A binder at this site on the small ubiquitin-related modifier (SUMO) has a mixed surface to cover: a strand edge with backbone groups to pair, nonpolar side chains beside it, and a helix carrying both kinds of charge. The binder here is a nanobody, numbered sequentially along its chain. All structures and binding effects below are computed, with nothing measured.

Target: MGDEKKSNETEHINLKVLGQDNAVVQFKIKKHTPLRKLMGAYCERAGLSMQVVRFRFDGTPINETDTPTSLGMEEGDTIEVYQQQTGGYC

Starting nanobody: EVQLQASGGGLVQAGGSLRLSCAASRSILNVLLAGWYRQAPGKQRELVASIVNYDIEIYPDSVKGRFAISRDNAENTVYLQMNSLKPEDTAVYYCNTRYSDGEEFWGQGTQVTVSS

Here is the predicted structure of the unmutated complex.
């Protein structure tokens, strides 16, 4: 028996993106959308370069080809955004 | 020059709905980023919805679940559906588009007033 069926909306997921400034932004995307699109959209809106930020889900870095489905994300899950620190290590 | 005409605002009771329209004077096929912003007296302009390309929608927590952005390329129009309106949603609402070549255009705004 279906628990929370919405026949038309099961292919989309709402995710939260949490920045280091504690700002939360909601993204609505399809479950098969490559997360590179989410990461790019976040950077476009935030005025950031993809080269200076990192995205993580449950502490695991998100690869550009990952999708919500491939990482097992669920409705309301959070992606964390970190600016890369160049601490002087080679 | 691209003209954006924002319309659909007005006075509505709390809990009501409005649909805003942002009609562009030329094709929006090449629009990379479309958005709706609002500005209340004494406050900074804030984003209320954005659509990137055709498939990613972005919303702040303040409008979570109440607002929906969409675009219609055949009508050259971007829409904002606003539901469950609250008095704190009272503001002038502005639309903007940014084309893939980096050009950005703004509408002149439409007043939304939500009475309690």
């Amino acid at each position: 028996m279906g628990d929370e069926k919405k026949s038309n909306e099961t292919e989309h997921i709402n995710l939260k993106v949490l920045g280091q400034d504690n700002a939360v932004v909601q993204f609505k995307i399809k479950k098969h959308t490559p997360l590179r699109k989410l990461m790019g959209a976040y950077c476009e809106r935030a005025g950031l370069s993809m080269q200076v930020v990192r995205f993580r889900f449950d502490g695991t870095p998100i690869n550009e080809t990952d999708t919500p489905t491939s990482l097992g994300m669920e409705e309301g899950d959070t992606i964390e955004v970190y600016q890369q620190q160049t601490g002087g290590y080679c | 020059e691209v003209q954006l005409q924002a319309s659909g605002g007005g006075l509505v009771q709390a809990g009501g709905s409005l649909r805003l329209s942002c009609a562009a004077s030329r094709s929006i096929l090449n629009v990379l980023l479309a958005g709706w912003y609002r500005q209340a007296p004494g406050k900074q302009r804030e984003l209320v919805a954005s659509i990137v390309n055709y498939d990613i929608e972005i919303y702040p927590d303040s409008v979570k679940g109440r607002f929906a952005i969409s675009r219609d390329n055949a009508e050259n129009t971007v829409y904002l559906q606003m539901n469950s309106l609250k008095p704190e949603d009272t503001a002038v609402y502005y639309c903007n588009t940014r084309y893939s070549d980096g050009e950005e255009f703004w509408g002149q705004g439409t007043q939304v007033t939500v009475s309690s």

At the outset, the nanobody's CDR2 runs along the strand, with Glu57 and Tyr59 making backbone hydrogen bonds to target Lys28 and Gln26. Its Ile56 and Ile58 rest against target Phe27, while Asp55 and CDR3's Arg98 form salt bridges to Lys37 and Glu44 on the target helix. Each variant is built on the best design so far, the incumbent, and compared with it.

## Variant 1: positions 53, 58 and 99

Swapping asparagine 53 to aspartate, isoleucine 58 to valine and tyrosine 99 to tryptophan is predicted to strengthen binding. Asp53 gains a salt bridge to target Lys37, Val58 keeps the contact with Phe27, and position 99 in CDR3 has no lasting contact either way. Elsewhere, binder Ile56 reaches target Leu38 and Asp61 hydrogen-bonds to Gln26, while framework Tyr37 loses its bond to Arg45. The new charge pair plausibly helps, but no swap is isolated. All three carry forward.

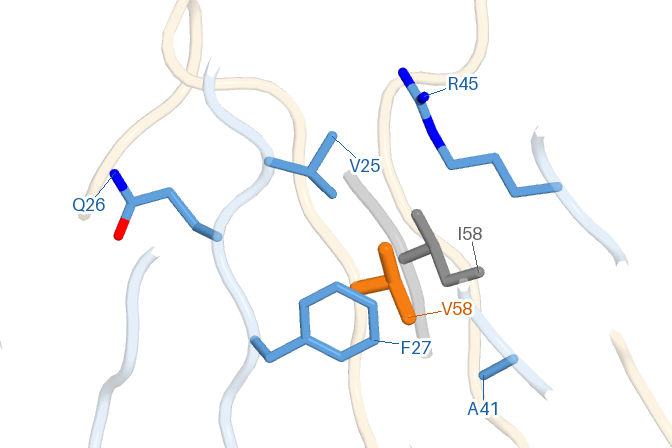
Isoleucine 58 to valine, with the old side chain gray, the new one orange, and target residues including Phe27 and Arg45 blue. Only one of the repeated predictions is pictured each time, with dashes for its possible hydrogen bonds; the discussion ignores those that don't recur across predictions.

## Variant 2: positions 55 and 57

With aspartate 55 to threonine and glutamate 57 to proline, the nanobody is predicted to bind far more weakly, and no reliable bound structure emerges. Asp55 pairs with target Lys37 and makes a backbone bond to Lys30. Threonine lacks its charge, and proline has no backbone NH to offer the strand at Lys28, so either swap could be responsible.

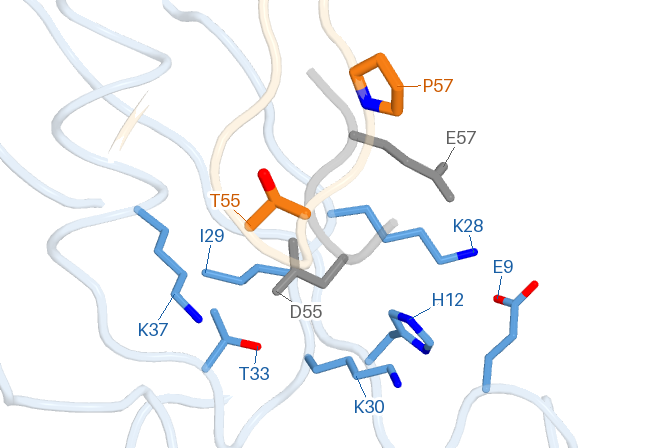
Aspartate 55 to threonine and glutamate 57 to proline, near target Lys28, Lys30 and Lys37.

## Variant 3: position 55

Aspartate 55 to lysine, alone, is predicted to weaken binding sharply. The model cannot place this variant with confidence. A positive charge replaces a negative one between target Lys30 and Lys37, probably turning attraction into repulsion.

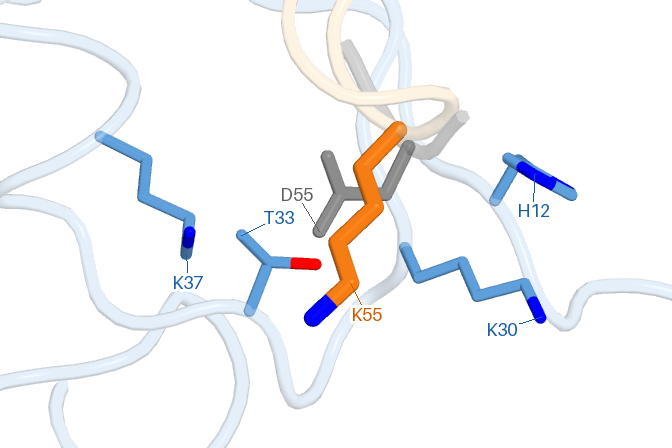
Aspartate 55 to lysine, beside target Lys30, Thr33 and Lys37.

## Variant 4: positions 33 and 58

Leucine 33 to histidine plus valine 58 to asparagine is predicted to bind much more weakly, with its docking left uncertain. In the incumbent, CDR1's Leu33 only grazes target Glu44, while Val58 lies against Phe27. A polar amide next to that ring is the likelier problem, though this pair cannot separate the effects.

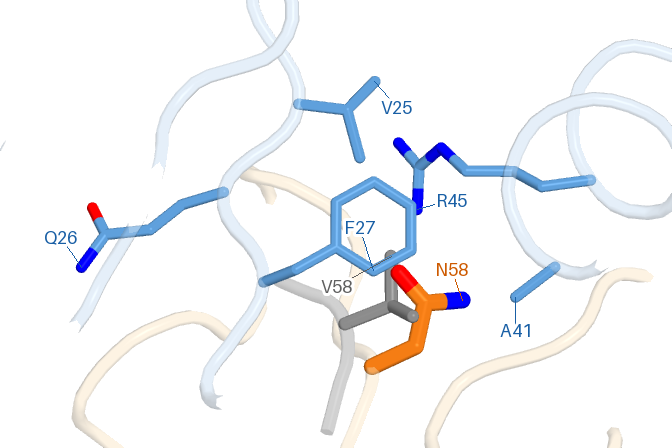
Valine 58 to asparagine, with target Val25, Phe27 and Ala41.

## Variant 5: positions 57 and 58

Changing glutamate 57 to histidine and valine 58 to leucine is predicted to weaken binding. His57 keeps the backbone bond to target Lys28 but loses the additional contact with it. Leu58 spreads beyond Phe27 to Val25, Ala41 and Arg45, while binder Ile56 loses Leu38. Crowding, or removing an acid beside a lysine, could explain the decline.

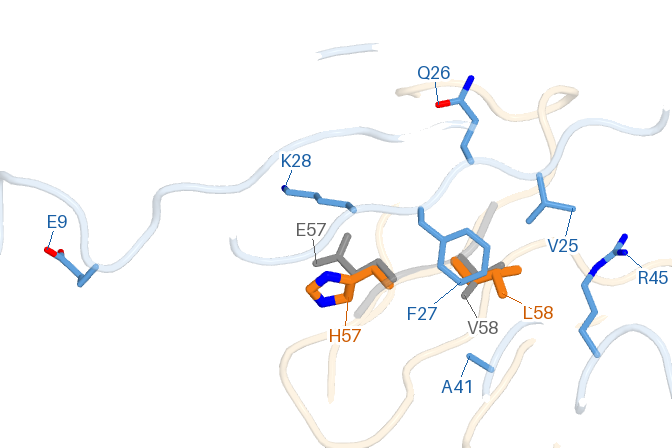
Valine 58 to leucine and glutamate 57 to histidine, around target Phe27, Lys28 and Arg45.

## Variant 6: positions 55, 56 and 59

Aspartate 55 to methionine, isoleucine 56 to aspartate and tyrosine 59 to serine together are predicted to weaken binding greatly. No trustworthy complex results. Besides removing an acid near target Lys37, this puts a charge where Ile56 nestles among Phe27, Ile29 and Leu38. Burying a carboxylate there is probably costly.

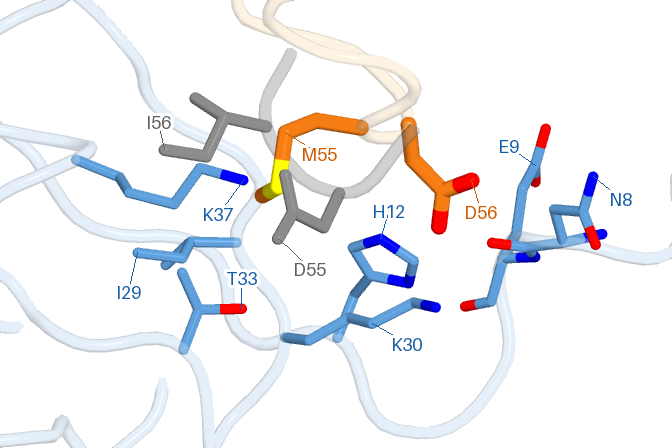
Aspartate 55 to methionine and isoleucine 56 to aspartate, overlaid on the earlier design's pose near target Ile29, Lys30 and Lys37.

## Variant 7: positions 55 and 59

A variant carrying aspartate 55 to phenylalanine and tyrosine 59 to serine is predicted to bind far more weakly, again without a dependable binding geometry. Phenylalanine cannot form the salt bridge to target Lys37. Serine could in principle keep the backbone bond to Gln26, but may favor a strand less than tyrosine does.

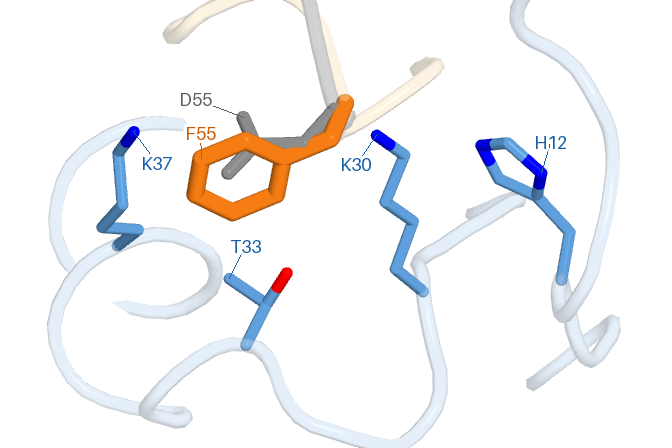
Aspartate 55 to phenylalanine, superimposed on the earlier design's pose beside target Lys30 and Lys37.

## Variant 8: position 58

On its own, valine 58 to asparagine is predicted to weaken binding severely and leaves the placement unresolved. This swap is therefore enough to account for variant 4. The two side chains are similar in size, which suggests that target Phe27 needs a nonpolar neighbor.

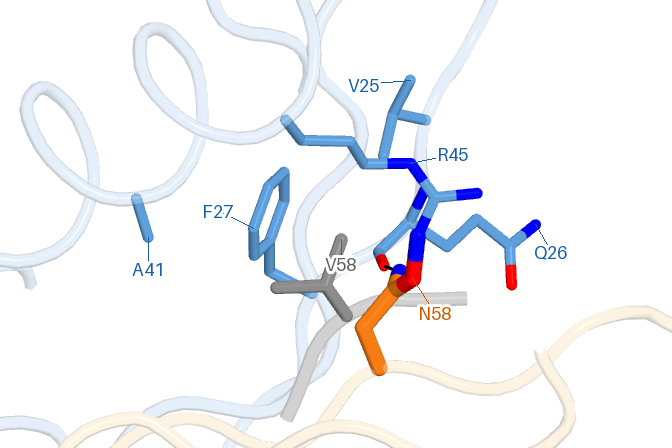
Valine 58 to asparagine, facing target Val25, Phe27 and Arg45.

## Variant 9: positions 54 and 59

Tyrosine 54 to lysine with tyrosine 59 to glutamine is predicted to bind much more weakly, and the model finds no convincing fit. Tyr54 only brushes target Lys30, but a lysine there would bring like charges together. Replacing Tyr59 may also unsettle the pairing at Gln26.

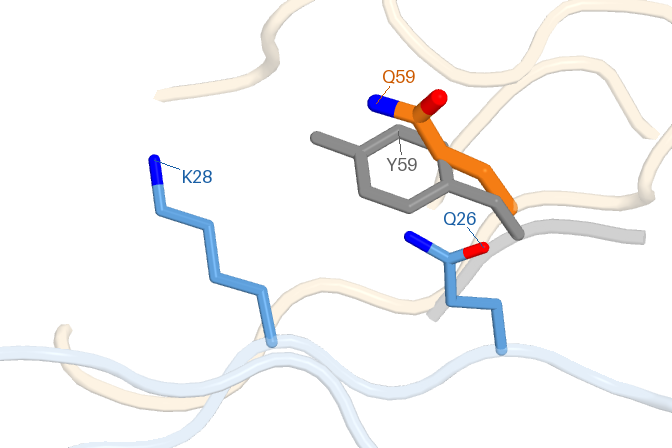
Tyrosine 59 to glutamine, alongside target Gln26 and Lys28.

## Variant 10: position 33

Leucine 33 to tyrosine is predicted to strengthen binding. Leucine's faint contact with target Glu44 disappears, and tyrosine makes no lasting replacement. Binder Asp55 also loses its salt bridge to Lys37, and Ile56 its contact with Leu38, so the contacts do not explain the gain. Tyr33 joins the incumbent.

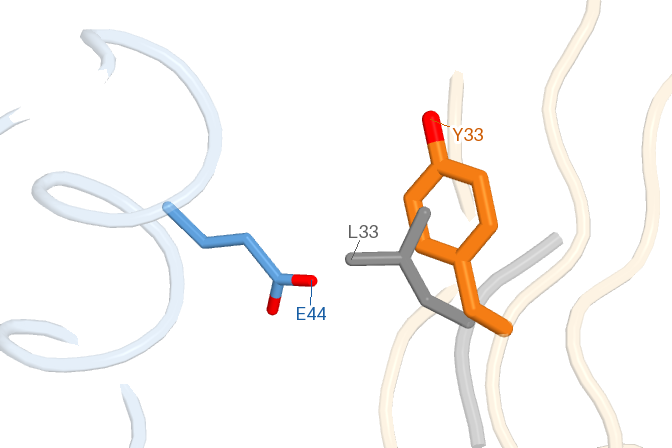
Leucine 33 to tyrosine, shown with target Glu44.

## Variant 11: positions 55 and 59

Swapping aspartate 55 to proline and tyrosine 59 to phenylalanine is predicted to weaken binding drastically, leaving no credible complex. Asp55 now only skims target Lys28, Ile29, Lys30 and Thr33, but proline removes its charge and constrains the loop. That seems more disruptive than losing a hydroxyl at 59, although neither is tested alone.

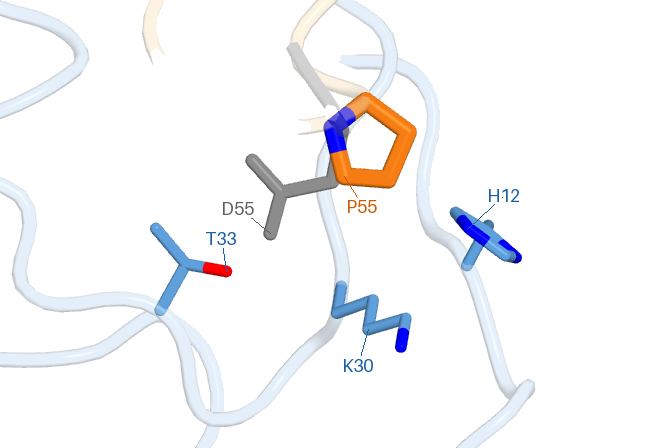
Aspartate 55 to proline, near target His12, Lys30 and Thr33.

## Variant 12: positions 56 and 59

With isoleucine 56 to methionine and tyrosine 59 to lysine, the design is predicted to bind far more weakly. Met56 keeps target Phe27, Ile29 and Lys37 and adds Leu38, Lys59 retains the backbone bond to Gln26, and binder Glu57 loses some contact with Lys28. These modest changes hardly explain so large a drop, though methionine's flexibility or extra positive charge near a basic surface might contribute.

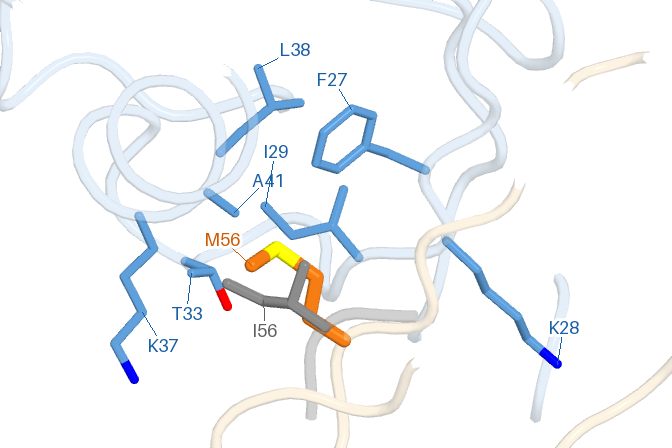
Isoleucine 56 to methionine, among target Phe27, Ile29, Lys37 and Leu38.

## Variant 13: position 53

Aspartate 53 to glutamate is predicted to weaken binding by a wide margin. Yet Glu53 turns a marginal contact with target Lys37 into a salt bridge, and binder Asp55 regains its own, while Asp61 loses Val24. Perhaps the extra methylene shifts the nanobody's seating. Counting salt bridges would mislead here.

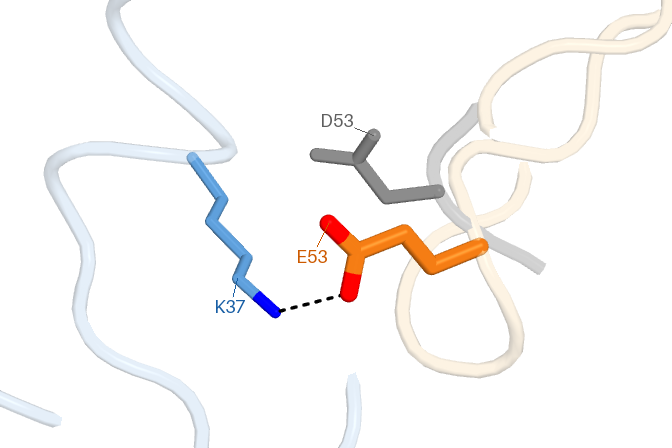
Aspartate 53 to glutamate, next to target Lys37.

## Variant 14: positions 53, 56 and 58

Combining aspartate 53 to tyrosine, isoleucine 56 to threonine and valine 58 to alanine is predicted to bind much more weakly, with no well-defined docking. An acid near target Lys37 is gone, and both side chains covering Phe27 shrink, one turning polar. Lost hydrophobic burial is a reasonable guess.

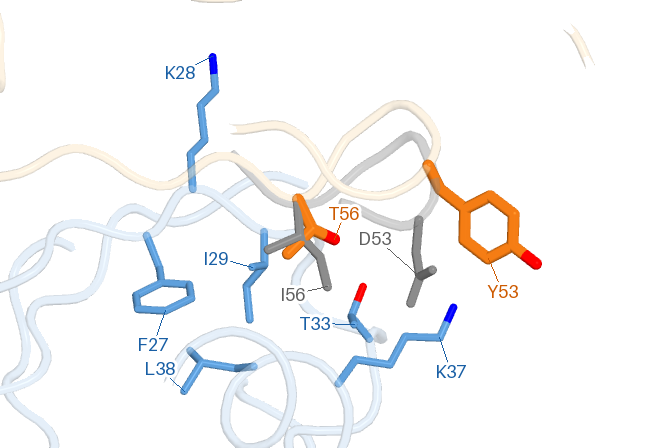
Isoleucine 56 to threonine and aspartate 53 to tyrosine, placed on the earlier design's pose near target Phe27, Ile29 and Lys37.

## Variant 15: position 58

Valine 58 to tyrosine is predicted to weaken binding heavily. The ring touches target Val25, Phe27 and Arg45 and hydrogen-bonds to that arginine, and binder Asp55 gains contacts too. However, Tyr59 loses its backbone bond to target Gln26, and framework Leu47 and Asp61 lose Arg45 and Val24. The bulk appears to pry open one end of the strand pairing.

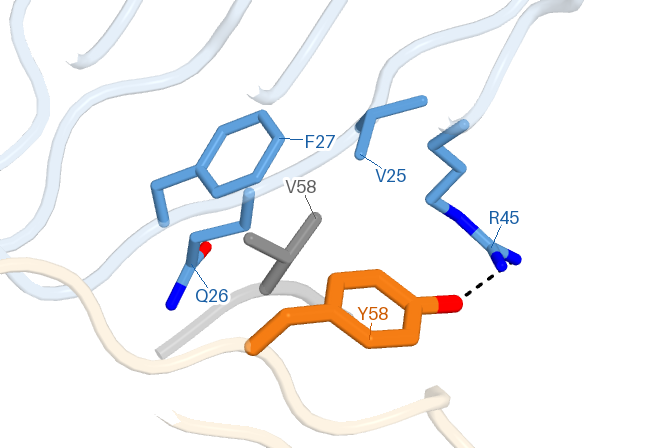
Valine 58 to tyrosine, against target Val25, Gln26, Phe27 and Arg45.

## Variant 16: positions 29 and 58

Leucine 29 to serine with valine 58 to isoleucine is predicted to bind more weakly. Position 29 in CDR1 has no persistent target contact either way. Ile58 touches target Arg45 as well as Phe27, and binder Asp55 recovers its salt bridge to Lys37. The result fits a preference for valine's size, although an indirect effect of Ser29 remains possible.

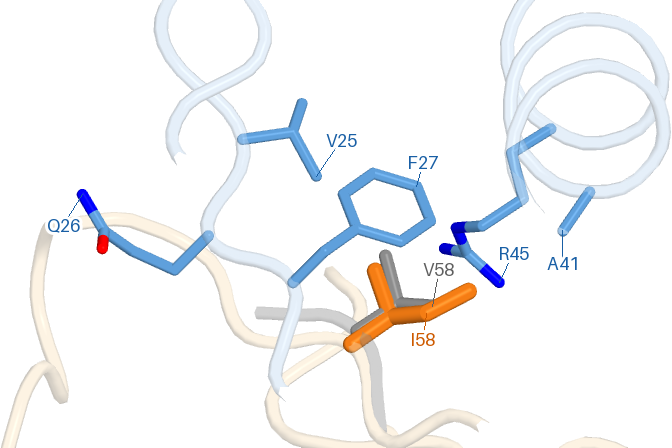
Valine 58 to isoleucine, with target Phe27, Ala41 and Arg45.

## Variant 17: positions 33 and 56

Changing tyrosine 33 to valine and isoleucine 56 to leucine is predicted to strengthen binding. Position 33 still has no stable contact. Leu56 keeps target Phe27, Ile29 and Lys37 and adds Leu38. Nearby, binder Val52 meets Lys37, and Asp55 hydrogen-bonds to Thr33 and the Lys30 backbone. Leucine may seat the loop better, but Met56 also reached Leu38, and Val33 may share the credit. Both swaps are kept.

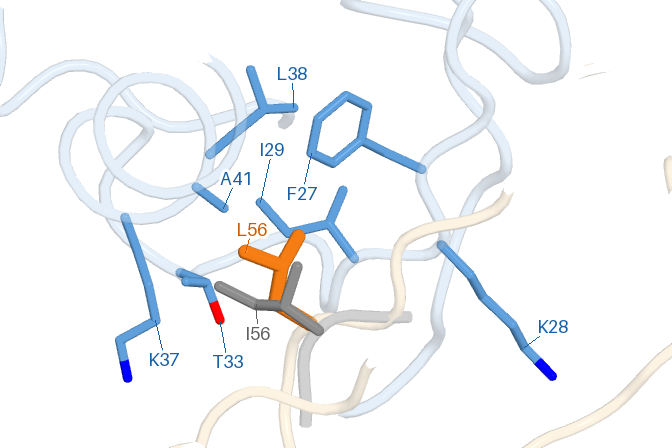
Isoleucine 56 to leucine, surrounded by target Phe27, Ile29, Lys37 and Leu38.

## What the predictions favor

Variant 17 is the best overall, with a confidently modelled interface, and is predicted to bind far more tightly than the start. It differs from the start at Val33, Asp53, Leu56, Val58 and Trp99.

Final nanobody: EVQLQASGGGLVQAGGSLRLSCAASRSILNVLVAGWYRQAPGKQRELVASIVDYDLEVYPDSVKGRFAISRDNAENTVYLQMNSLKPEDTAVYYCNTRWSDGEEFWGQGTQVTVSS

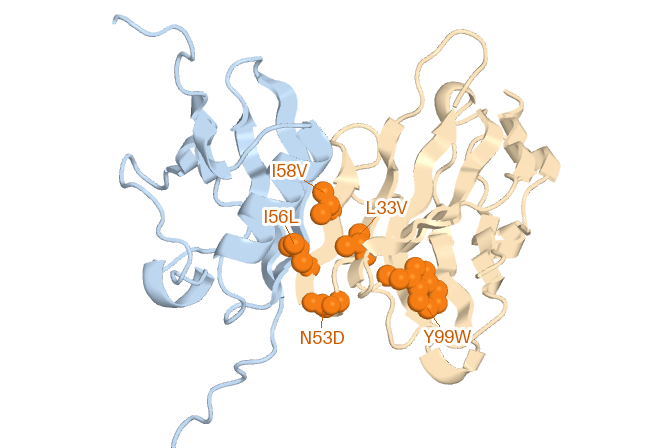
The whole final complex, with the target pale blue, the nanobody pale orange and the changed side chains as orange spheres.

The predictions favor a CDR2 whose positions 55, 57 and 59 pair with the target backbone at Lys30, Lys28 and Gln26. Two aliphatic side chains cover target Phe27: leucine at 56, reaching Ile29 and Leu38, and compact valine at 58. Aspartates at 53 and 55 face target Lys37, while binder Arg98, Leu47 and Asp61 hold the edges at Glu44, Arg45 and Gln26. Glu57 and Tyr59 are worth keeping, though neither is ever swapped alone.

The predictions argue against positive charge near the target's lysines, a longer acid at 53, polar residues at 56 or 58, bulk at 58 and, more tentatively, proline along the paired strand. Above all, they favor preserving the fit along that strand over adding contacts.